# Designing a minibinder against a Bacteroidota response regulator receiver domain-containing protein

The target was a response regulator receiver domain-containing protein from Bacteroidota.

Target sequence: MENHNRTCIIDDDAIAIFGLKRALKSIGFTPDLSVFENGLEALEKFEKLLENGSELPSLIFIDLNMPVMDGWDFMEEFTKLIPSQKDMPEIYIMTSSMDFKDVEKAKTYGLEDNYLIKPISKEVLEGIVGSLLPYGSCLEIKGEANNL

Starting binder sequence: SKAELERILKELIEEKVEIQKGERLGRVVLRDAQEAYAAEGTDALAQKIAAYESFLKFLGEERTLVQKKIERAKELIAAS

The predicted pose of the binder on its target:
Amino acid sequence: MENHNRTCIIDDDAIAIFGLKRALKSIGFTPDLSVFENGLEALEKFEKLLENGSELPSLIFIDLNMPVMDGWDFMEEFTKLIPSQKDMPEIYIMTSSMDFKDVEKAKTYGLEDNYLIKPISKEVLEGIVGSLLPYGSCLEIKGEANNL
Amino acid sequence: SKAELERILKELIEEKVEIQKGERLGRVVLRDAQEAYAAEGTDALAQKIAAYESFLKFLGEERTLVQKKIERAKELIAAS
Repeated sequence: MENHNRTCIIDDDAIAIFGLKRALKSIGFTPDLSVFENGLEALEKFEKLLENGSELPSLIFIDLNMPVMDGWDFMEEFTKLIPSQKDMPEIYIMTSSMDFKDVEKAKTYGLEDNYLIKPISKEVLEGIVGSLLPYGSCLEIKGEANNL
Repeated sequence: SKAELERILKELIEEKVEIQKGERLGRVVLRDAQEAYAAEGTDALAQKIAAYESFLKFLGEERTLVQKKIERAKELIAAS
């Protein structure tokens, strides 16, 4: 069972994607990672996963400001797609800066505590992974930290 | 085995190159934010500058760690 290790990043910003991947690796969290450059591509993939009886990611990092389908458009469509609330992934909103309207909208989805300013630091990710995946803090960097 | 060590070394070198690319991109963003701040110093730009300074510090530490692993892998290959 690997639902808690399936992670999705939805962001069109190459430096943000790289930074997030690197920081996750630095804390020893090496999930089955999917990356989408806009909300529509991610949504279409998730629709196909559900049609095929496959599992959705358990953790999603989504940027608000994307072309084609922005983060809030994705959230609206994604919540319609989810069969039940218990199937809802853990979702973190990523943004370049605080915006009052976005904070208020995050509250409507219950995500007021899941709102992150980019670039996302290693320390922030340690908190997220530690709270979601207790054994995530026990994942070792594969042998290289001590042997190399 | 020596073959496994050589594979690991190749992966570490690629990893270092990716970190260096991230550093280069981050410096461009930081420089652009600093120039914008000099023109019109907003709190948002100040936060962006601080965030990218911290990010670049993190990447530098990561590159140094990978470099140490590269040097160790080379030592082990030479000893095999």

All structures and shifts in binding described here came from prediction, not from measurement.

## Valine 29 to methionine and phenylalanine 55 to glutamate

Modelled in complex with the target, this variant seemed a far weaker binder than the starting design, which remained the incumbent. Binder Phe55, on helix 2, had rested against target Ile15, Gly19 and Pro119, while binder Val29, on helix 1, only grazed Ile15. The variant had no reliable bound arrangement. Placing a charge against that nonpolar patch was probably costly, although the methionine may have contributed.

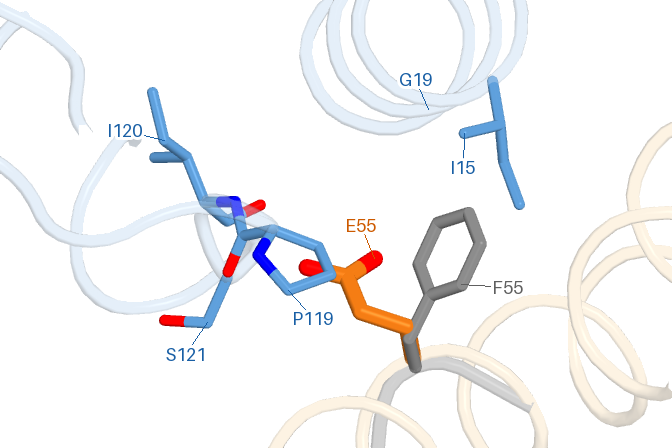
Phenylalanine 55 to glutamate, overlaid on the earlier pose, with the old side chain gray, the new one orange, and target residues including Ile15, Gly19 and Pro119 blue. In every panel, a dashed line is a polar contact in that particular model; the discussion ignores those that don't recur across predictions.

## Phenylalanine 55 to glutamine and phenylalanine 58 to tyrosine

Predicted binding after these changes was reduced. Binder Phe58, on helix 2, had lain against target Arg22, Ala23, Ser26 and Lys122, and the variant could not be placed with confidence. Even an uncharged polar group may have suited position 55 poorly, but the effect of the tyrosine hydroxyl could not be separated.

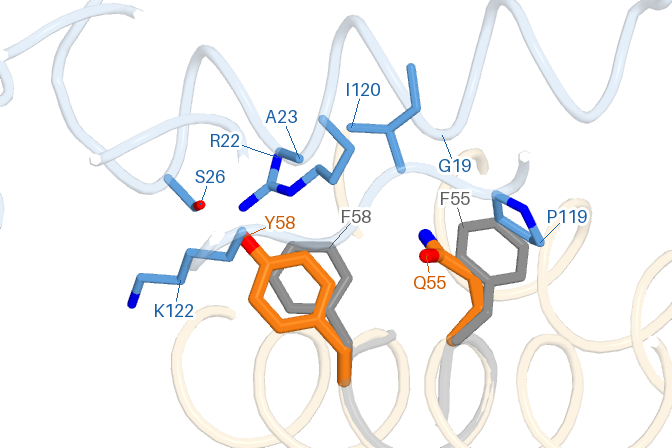
Phenylalanine 55 to glutamine and phenylalanine 58 to tyrosine, overlaid on the earlier pose near target Gly19, Arg22, Pro119 and Lys122.

## Isoleucine 19 to valine and glutamate 62 to arginine

All told, this variant was predicted to bind far more weakly. Binder Ile19, on helix 1, had contacted target Phe18 and Arg22, and binder Glu62, on helix 2, had formed a salt bridge with that arginine. No dependable complex emerged. The charge reversal plausibly turned attraction into repulsion, while valine offered less nonpolar surface.

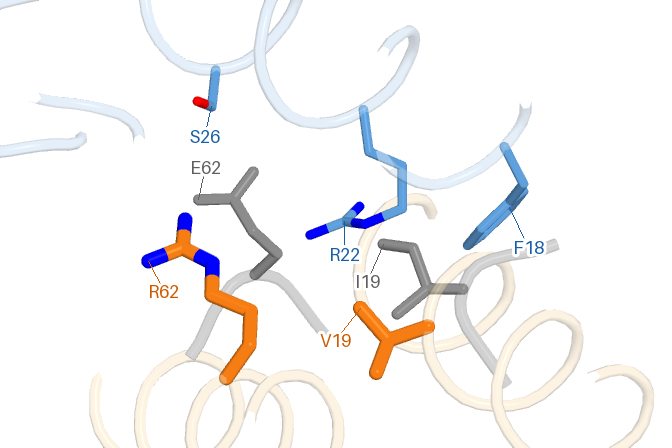
Isoleucine 19 to valine and glutamate 62 to arginine, beside target Phe18, Arg22 and Ser26.

## Glutamate 62 to threonine and alanine 73 to methionine

Modelling indicated greatly impaired binding for this pair. Binder Ala73, on helix 2, had only brushed target Leu148, whereas binder Glu62 had paired with target Arg22. The variant's placement was uncertain, but short, neutral threonine cannot form a salt bridge, making it the likelier cause.

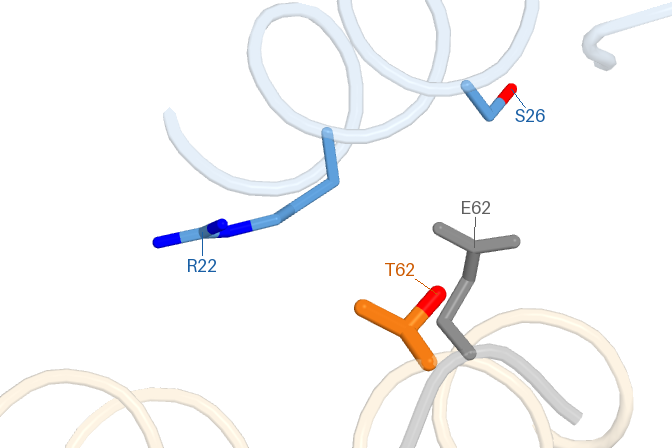
Glutamate 62 to threonine, with target Arg22 and Ser26.

## Glutamate 15 to glutamine and lysine 69 to valine

Applied to the incumbent, these changes strongly disfavored predicted binding. Binder Glu15, on helix 1, had made salt bridges with target Arg22 and Lys25, and binder Lys69, on helix 2, had leaned on target Leu148. No convincing pose remained. Glutamine keeps roughly the shape of glutamate without its charge, so lost attraction was a reasonable explanation, though valine may have shared the blame.

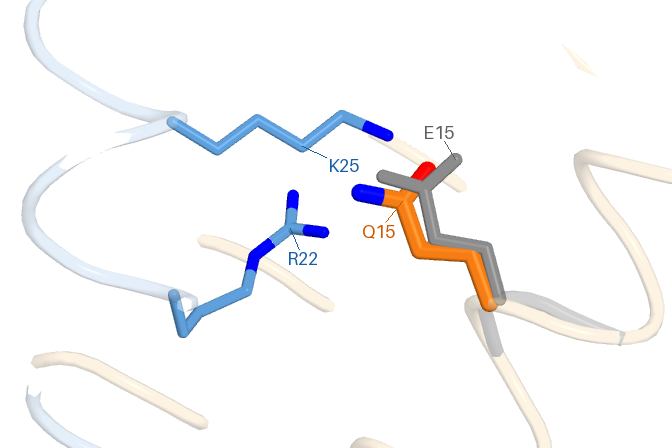
Glutamate 15 to glutamine, overlaid on the earlier pose beside target Arg22 and Lys25.

## Glycine 26 to serine

The glycine 26 to serine variant, modelled with the target, seemed a stronger binder and became the incumbent. This helix 1 position skimmed target Ile15 both before and after, so contacts did not explain the gain. Replacing a flexible glycine may have steadied the helix.

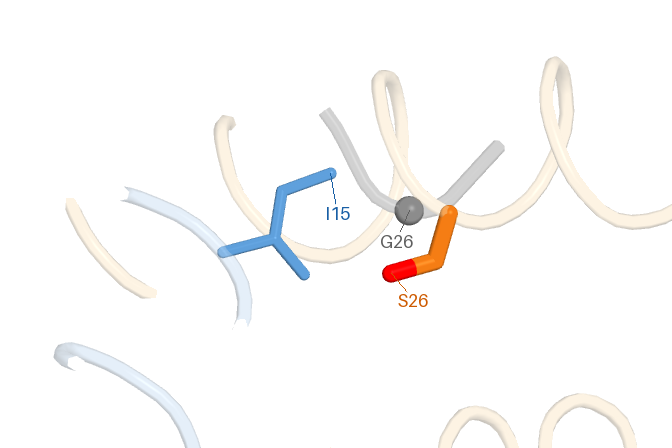
Glycine 26 to serine, near target Ile15.

## Alanine 44 to threonine and leucine 59 to phenylalanine

Computed binding after these helix 2 changes was sharply reduced. Binder Leu59 had contacted target Phe18, and phenylalanine also reached Ile15 and Gly19, while binder Thr44 lost alanine's faint contact with target Ser97.

Elsewhere, binder Glu18 met target Phe18 and binder Gln47 hydrogen-bonded to target Ser97, but binder Ile19, Tyr52 and Phe58 lost their packing against target Phe18, Pro119 and Ser26, respectively. The larger ring may have gained its contacts by displacing better ones.

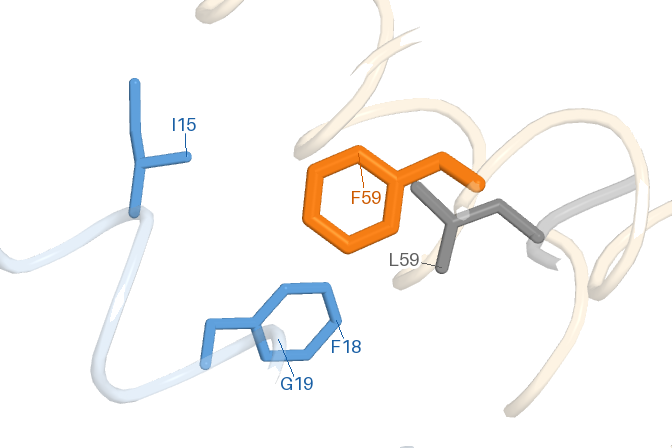
Leucine 59 to phenylalanine, with target Ile15, Phe18 and Gly19.

## Leucine 12 to lysine and phenylalanine 58 to tryptophan

Overall, this variant was expected to bind more strongly, and both changes were carried forward. Binder Trp58 kept target Arg22 and Ala23 as partners and, relative to the incumbent, exchanged Ser26 for Ser121 and Lys122. On helix 1, binder Lys12 lost leucine's light touch on target Leu148.

Binder Gln47, Tyr52 and Phe55 also gained packing against target Ser97, Ile15 and Ile120, respectively. The broader indole ring may have seated helix 2 better, but neither change was tested alone.

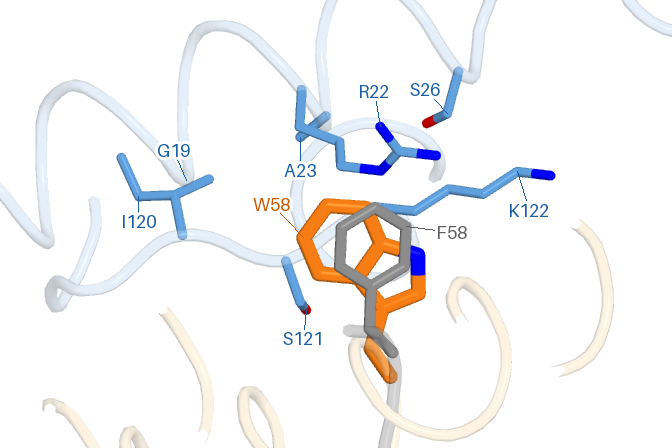
Phenylalanine 58 to tryptophan, among target Arg22, Ala23, Ser26, Ser121 and Lys122.

## Isoleucine 19 to tryptophan

The prediction for isoleucine 19 to tryptophan was severely impaired binding. Binder Ile19 had sat against target Arg22, and with tryptophan no trustworthy pose was found. This lone change suggested that there was little room for a bulky ring beside the arginine.

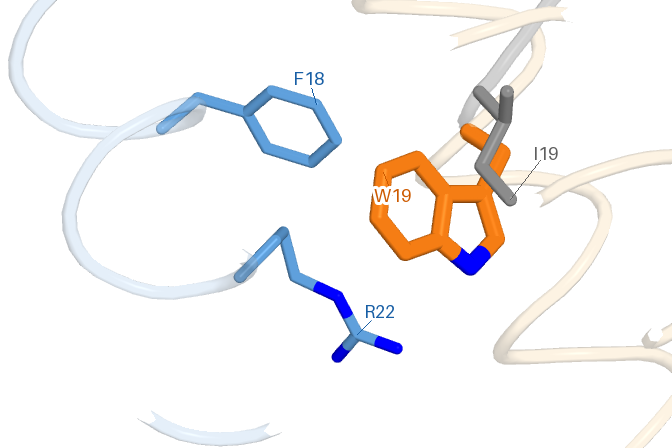
Isoleucine 19 to tryptophan, beside target Phe18 and Arg22.

## Alanine 51 to tryptophan and tryptophan 58 to glutamate

Introduced into the incumbent, this pair heavily disfavored modelled binding. Binder Ala51, on helix 2, had lightly touched target Ile117, Lys118 and Pro119, while binder Trp58 had covered target Arg22, Ala23, Ser121 and Lys122. The variant lacked a well-defined binding mode. Crowding at position 51, loss of the ring at 58, or both could have been responsible.

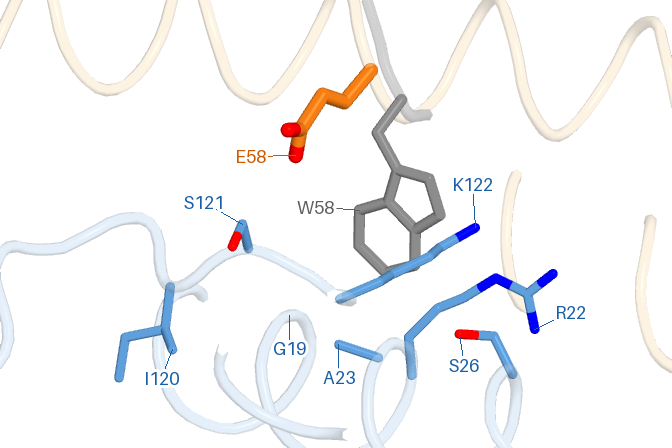
Tryptophan 58 to glutamate, with target Arg22, Ala23, Ser121 and Lys122.

## Alanine 44 to glutamine and tryptophan 58 to aspartate

In the modelled complex, this variant appeared a much weaker binder. Binder Gln44 contacted target Ser97 more fully than alanine had, and binder Asp58 replaced the ring's packing with a hydrogen bond to the backbone of target Lys122. Binder Tyr52 and Phe55 came away from target Ile15, as did binder Gln47 from target Ser97. A hydrogen bond apparently made a poor substitute for broad aromatic coverage.

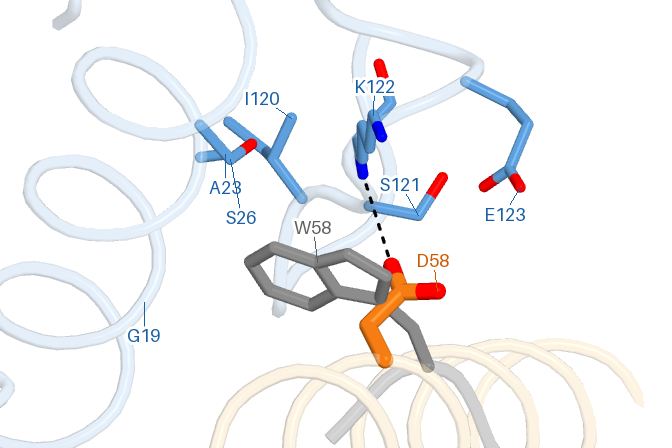
Tryptophan 58 to aspartate, near target Ala23, Ser121, Lys122 and Glu123.

## Phenylalanine 55 to tryptophan and glutamate 62 to glutamine

Predicted binding after these changes fell steeply. Binder Phe55 had nestled among target Ile15, Gly19, Pro119, Ile120 and Ser121, with binder Glu62 bridging to target Arg22. The new complex was too uncertain to interpret. Tryptophan may have been too large for that site, but the lost charge at position 62 could also have explained the result.

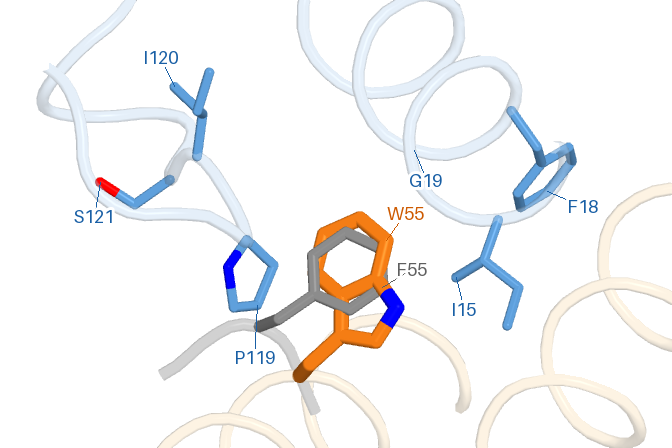
Phenylalanine 55 to tryptophan, among target Ile15, Gly19, Pro119, Ile120 and Ser121.

## Glycine 22 to phenylalanine and serine 54 to proline

All told, this variant was predicted to bind far more strongly, and it became the incumbent. On helix 1, binder Gly22 had scarcely reached target Phe18, whereas phenylalanine lay against target Ala14, Ile15 and Phe18. On helix 2, binder Pro54 gave up serine's marginal contacts with target Ser121 and Glu123, and binder Ala51 settled against target Ile117. Burial of nonpolar surface by the new ring was the likely benefit, although this variant alone could not exclude a role for proline.

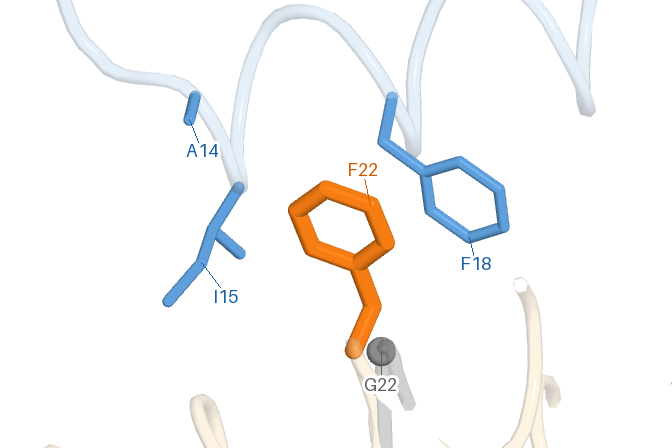
Glycine 22 to phenylalanine, with target Ala14, Ile15 and Phe18.

## Proline 54 to serine

Modelling of proline 54 to serine indicated essentially unaltered binding, so the incumbent kept proline. The restored serine grazed target Ser121, where proline had made no lasting contact. Because the preceding gain survived this reversal, it could be credited to binder Phe22.

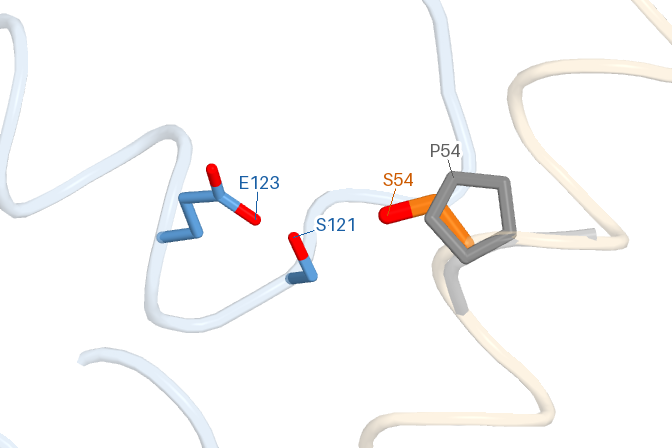
Proline 54 to serine, near target Ser121 and Glu123.

## Glutamate 15 to alanine and glutamate 62 to tryptophan

Applied to the incumbent, these changes strongly disfavored computed binding. Each glutamate had formed a salt bridge with target Arg22. Binder Ala15 now hardly reached it, binder Trp62 lay against target Ser26 instead, and binder Ile19 also lost its hold on the arginine. As with earlier replacements of these glutamates, the result pointed to a need for negative charge around Arg22.

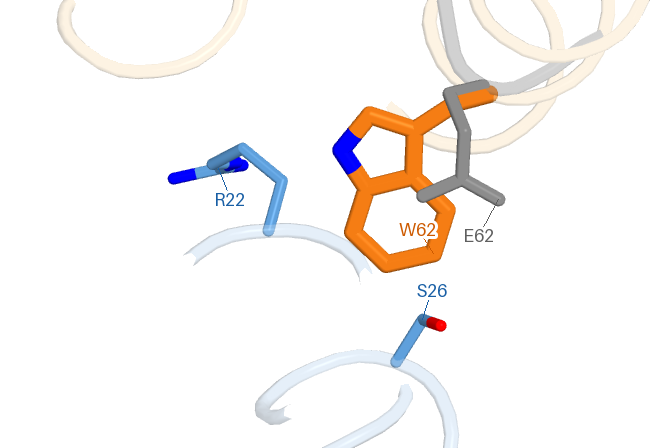
Glutamate 62 to tryptophan, beside target Arg22 and Ser26.

## Isoleucine 8 to alanine and tryptophan 58 to phenylalanine

Modelled with the target, this variant seemed about the same as a binder and was not adopted. Binder Phe58 retained tryptophan's partners and added target Ser26. Target Leu148 lost contact with binder position 8, on helix 1, and Arg72, on helix 2. Either ring apparently served at position 58 in this setting, which cautioned against crediting the earlier gain to tryptophan alone.

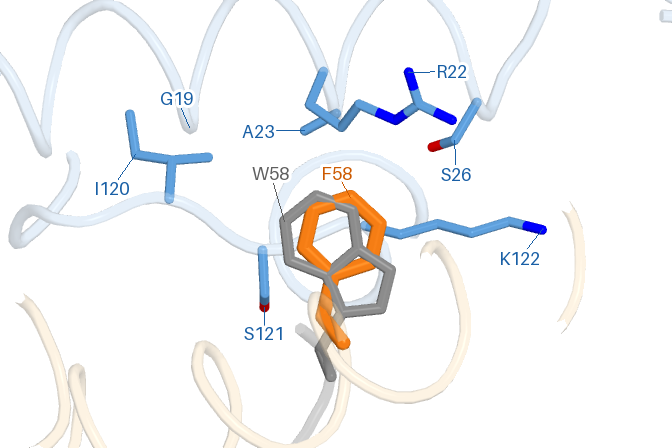
Tryptophan 58 to phenylalanine, among target Arg22, Ala23, Ser26, Ser121 and Lys122.

## Lysine 12 to alanine

Predicted binding after lysine 12 to alanine was about unchanged, and lysine stayed. Binder Lys12 had lain near the like charge of target Lys25, while alanine made no consistent contact. Binder Ile8 and Arg72 also parted from target Leu148. Relief of repulsion and loss of packing may have cancelled, or both may have been minor.

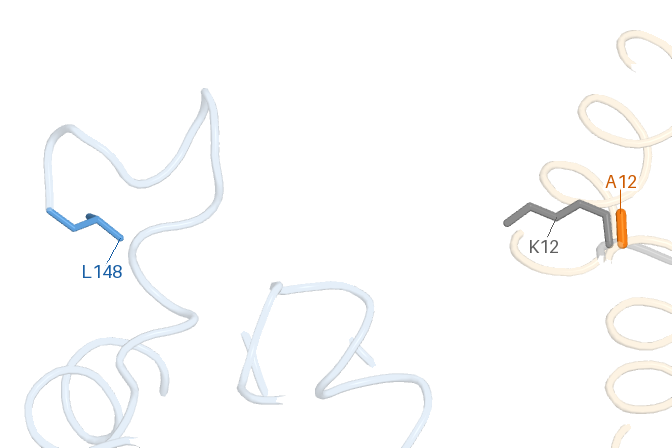
Lysine 12 to alanine, with target Leu148.

## Leucine 5 to tyrosine

On balance, the leucine 5 to tyrosine variant was expected to bind much as before, and the incumbent stood. Binder Leu5, early in helix 1, had brushed target Leu148. Tyrosine found no stable partner, although binder Leu76 now met Leu148. Contacts with this terminal residue again appeared to matter little.

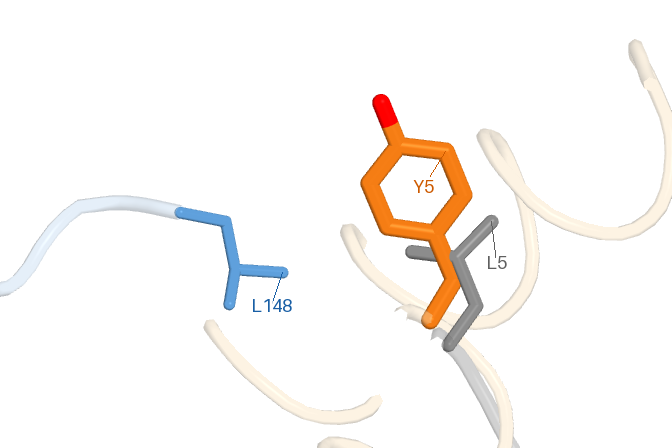
Leucine 5 to tyrosine, with target Leu148.

## The final design and what the target wanted

The best design overall carried leucine 12 to lysine, glycine 22 to phenylalanine, glycine 26 to serine, serine 54 to proline and phenylalanine 58 to tryptophan. It was predicted to bind far better than the start, with a confidently modelled interface.

Final binder sequence: SKAELERILKEKIEEKVEIQKFERLSRVVLRDAQEAYAAEGTDALAQKIAAYEPFLKWLGEERTLVQKKIERAKELIAAS

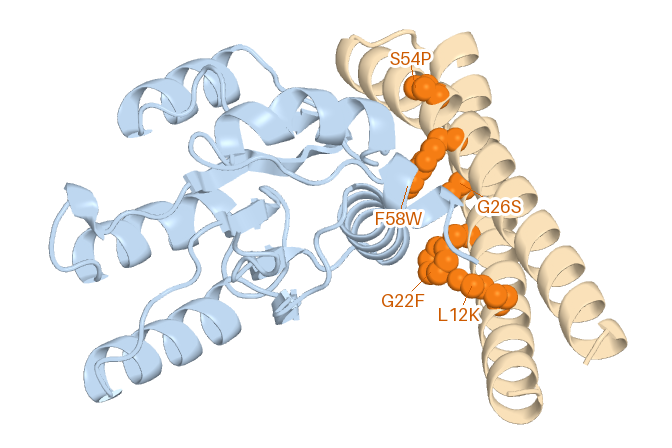
The whole final complex, with the target pale blue, the binder pale orange and side chains that differ from the start as orange spheres.

The predictions favored aromatic side chains fitted to the target's exposed surface. Binder Phe22, against target Ala14, Ile15 and Phe18, gave the clearest gain. Binder Phe55 spanned target Ile15, Gly19 and the loop from Pro119 to Ser121, and either tryptophan or phenylalanine at binder position 58 covered target Arg22, Ala23 and Lys122. They also favored glutamates at binder positions 15 and 62 around target Arg22, with a medium-sized aliphatic residue, binder Ile19, alongside, and serine over glycine at binder position 26. Binder positions 5, 8, 12 and 54 appeared tolerant.

The predictions argued directly against tryptophan at binder position 19. Less certainly, since the evidence came from paired changes, they argued against removing either glutamate, placing polar residues at 55 or acidic ones at 58, and adding bulk at 51, 55 or 59. Extra bulk was favored most clearly where it filled an apparent gap over nonpolar target surface.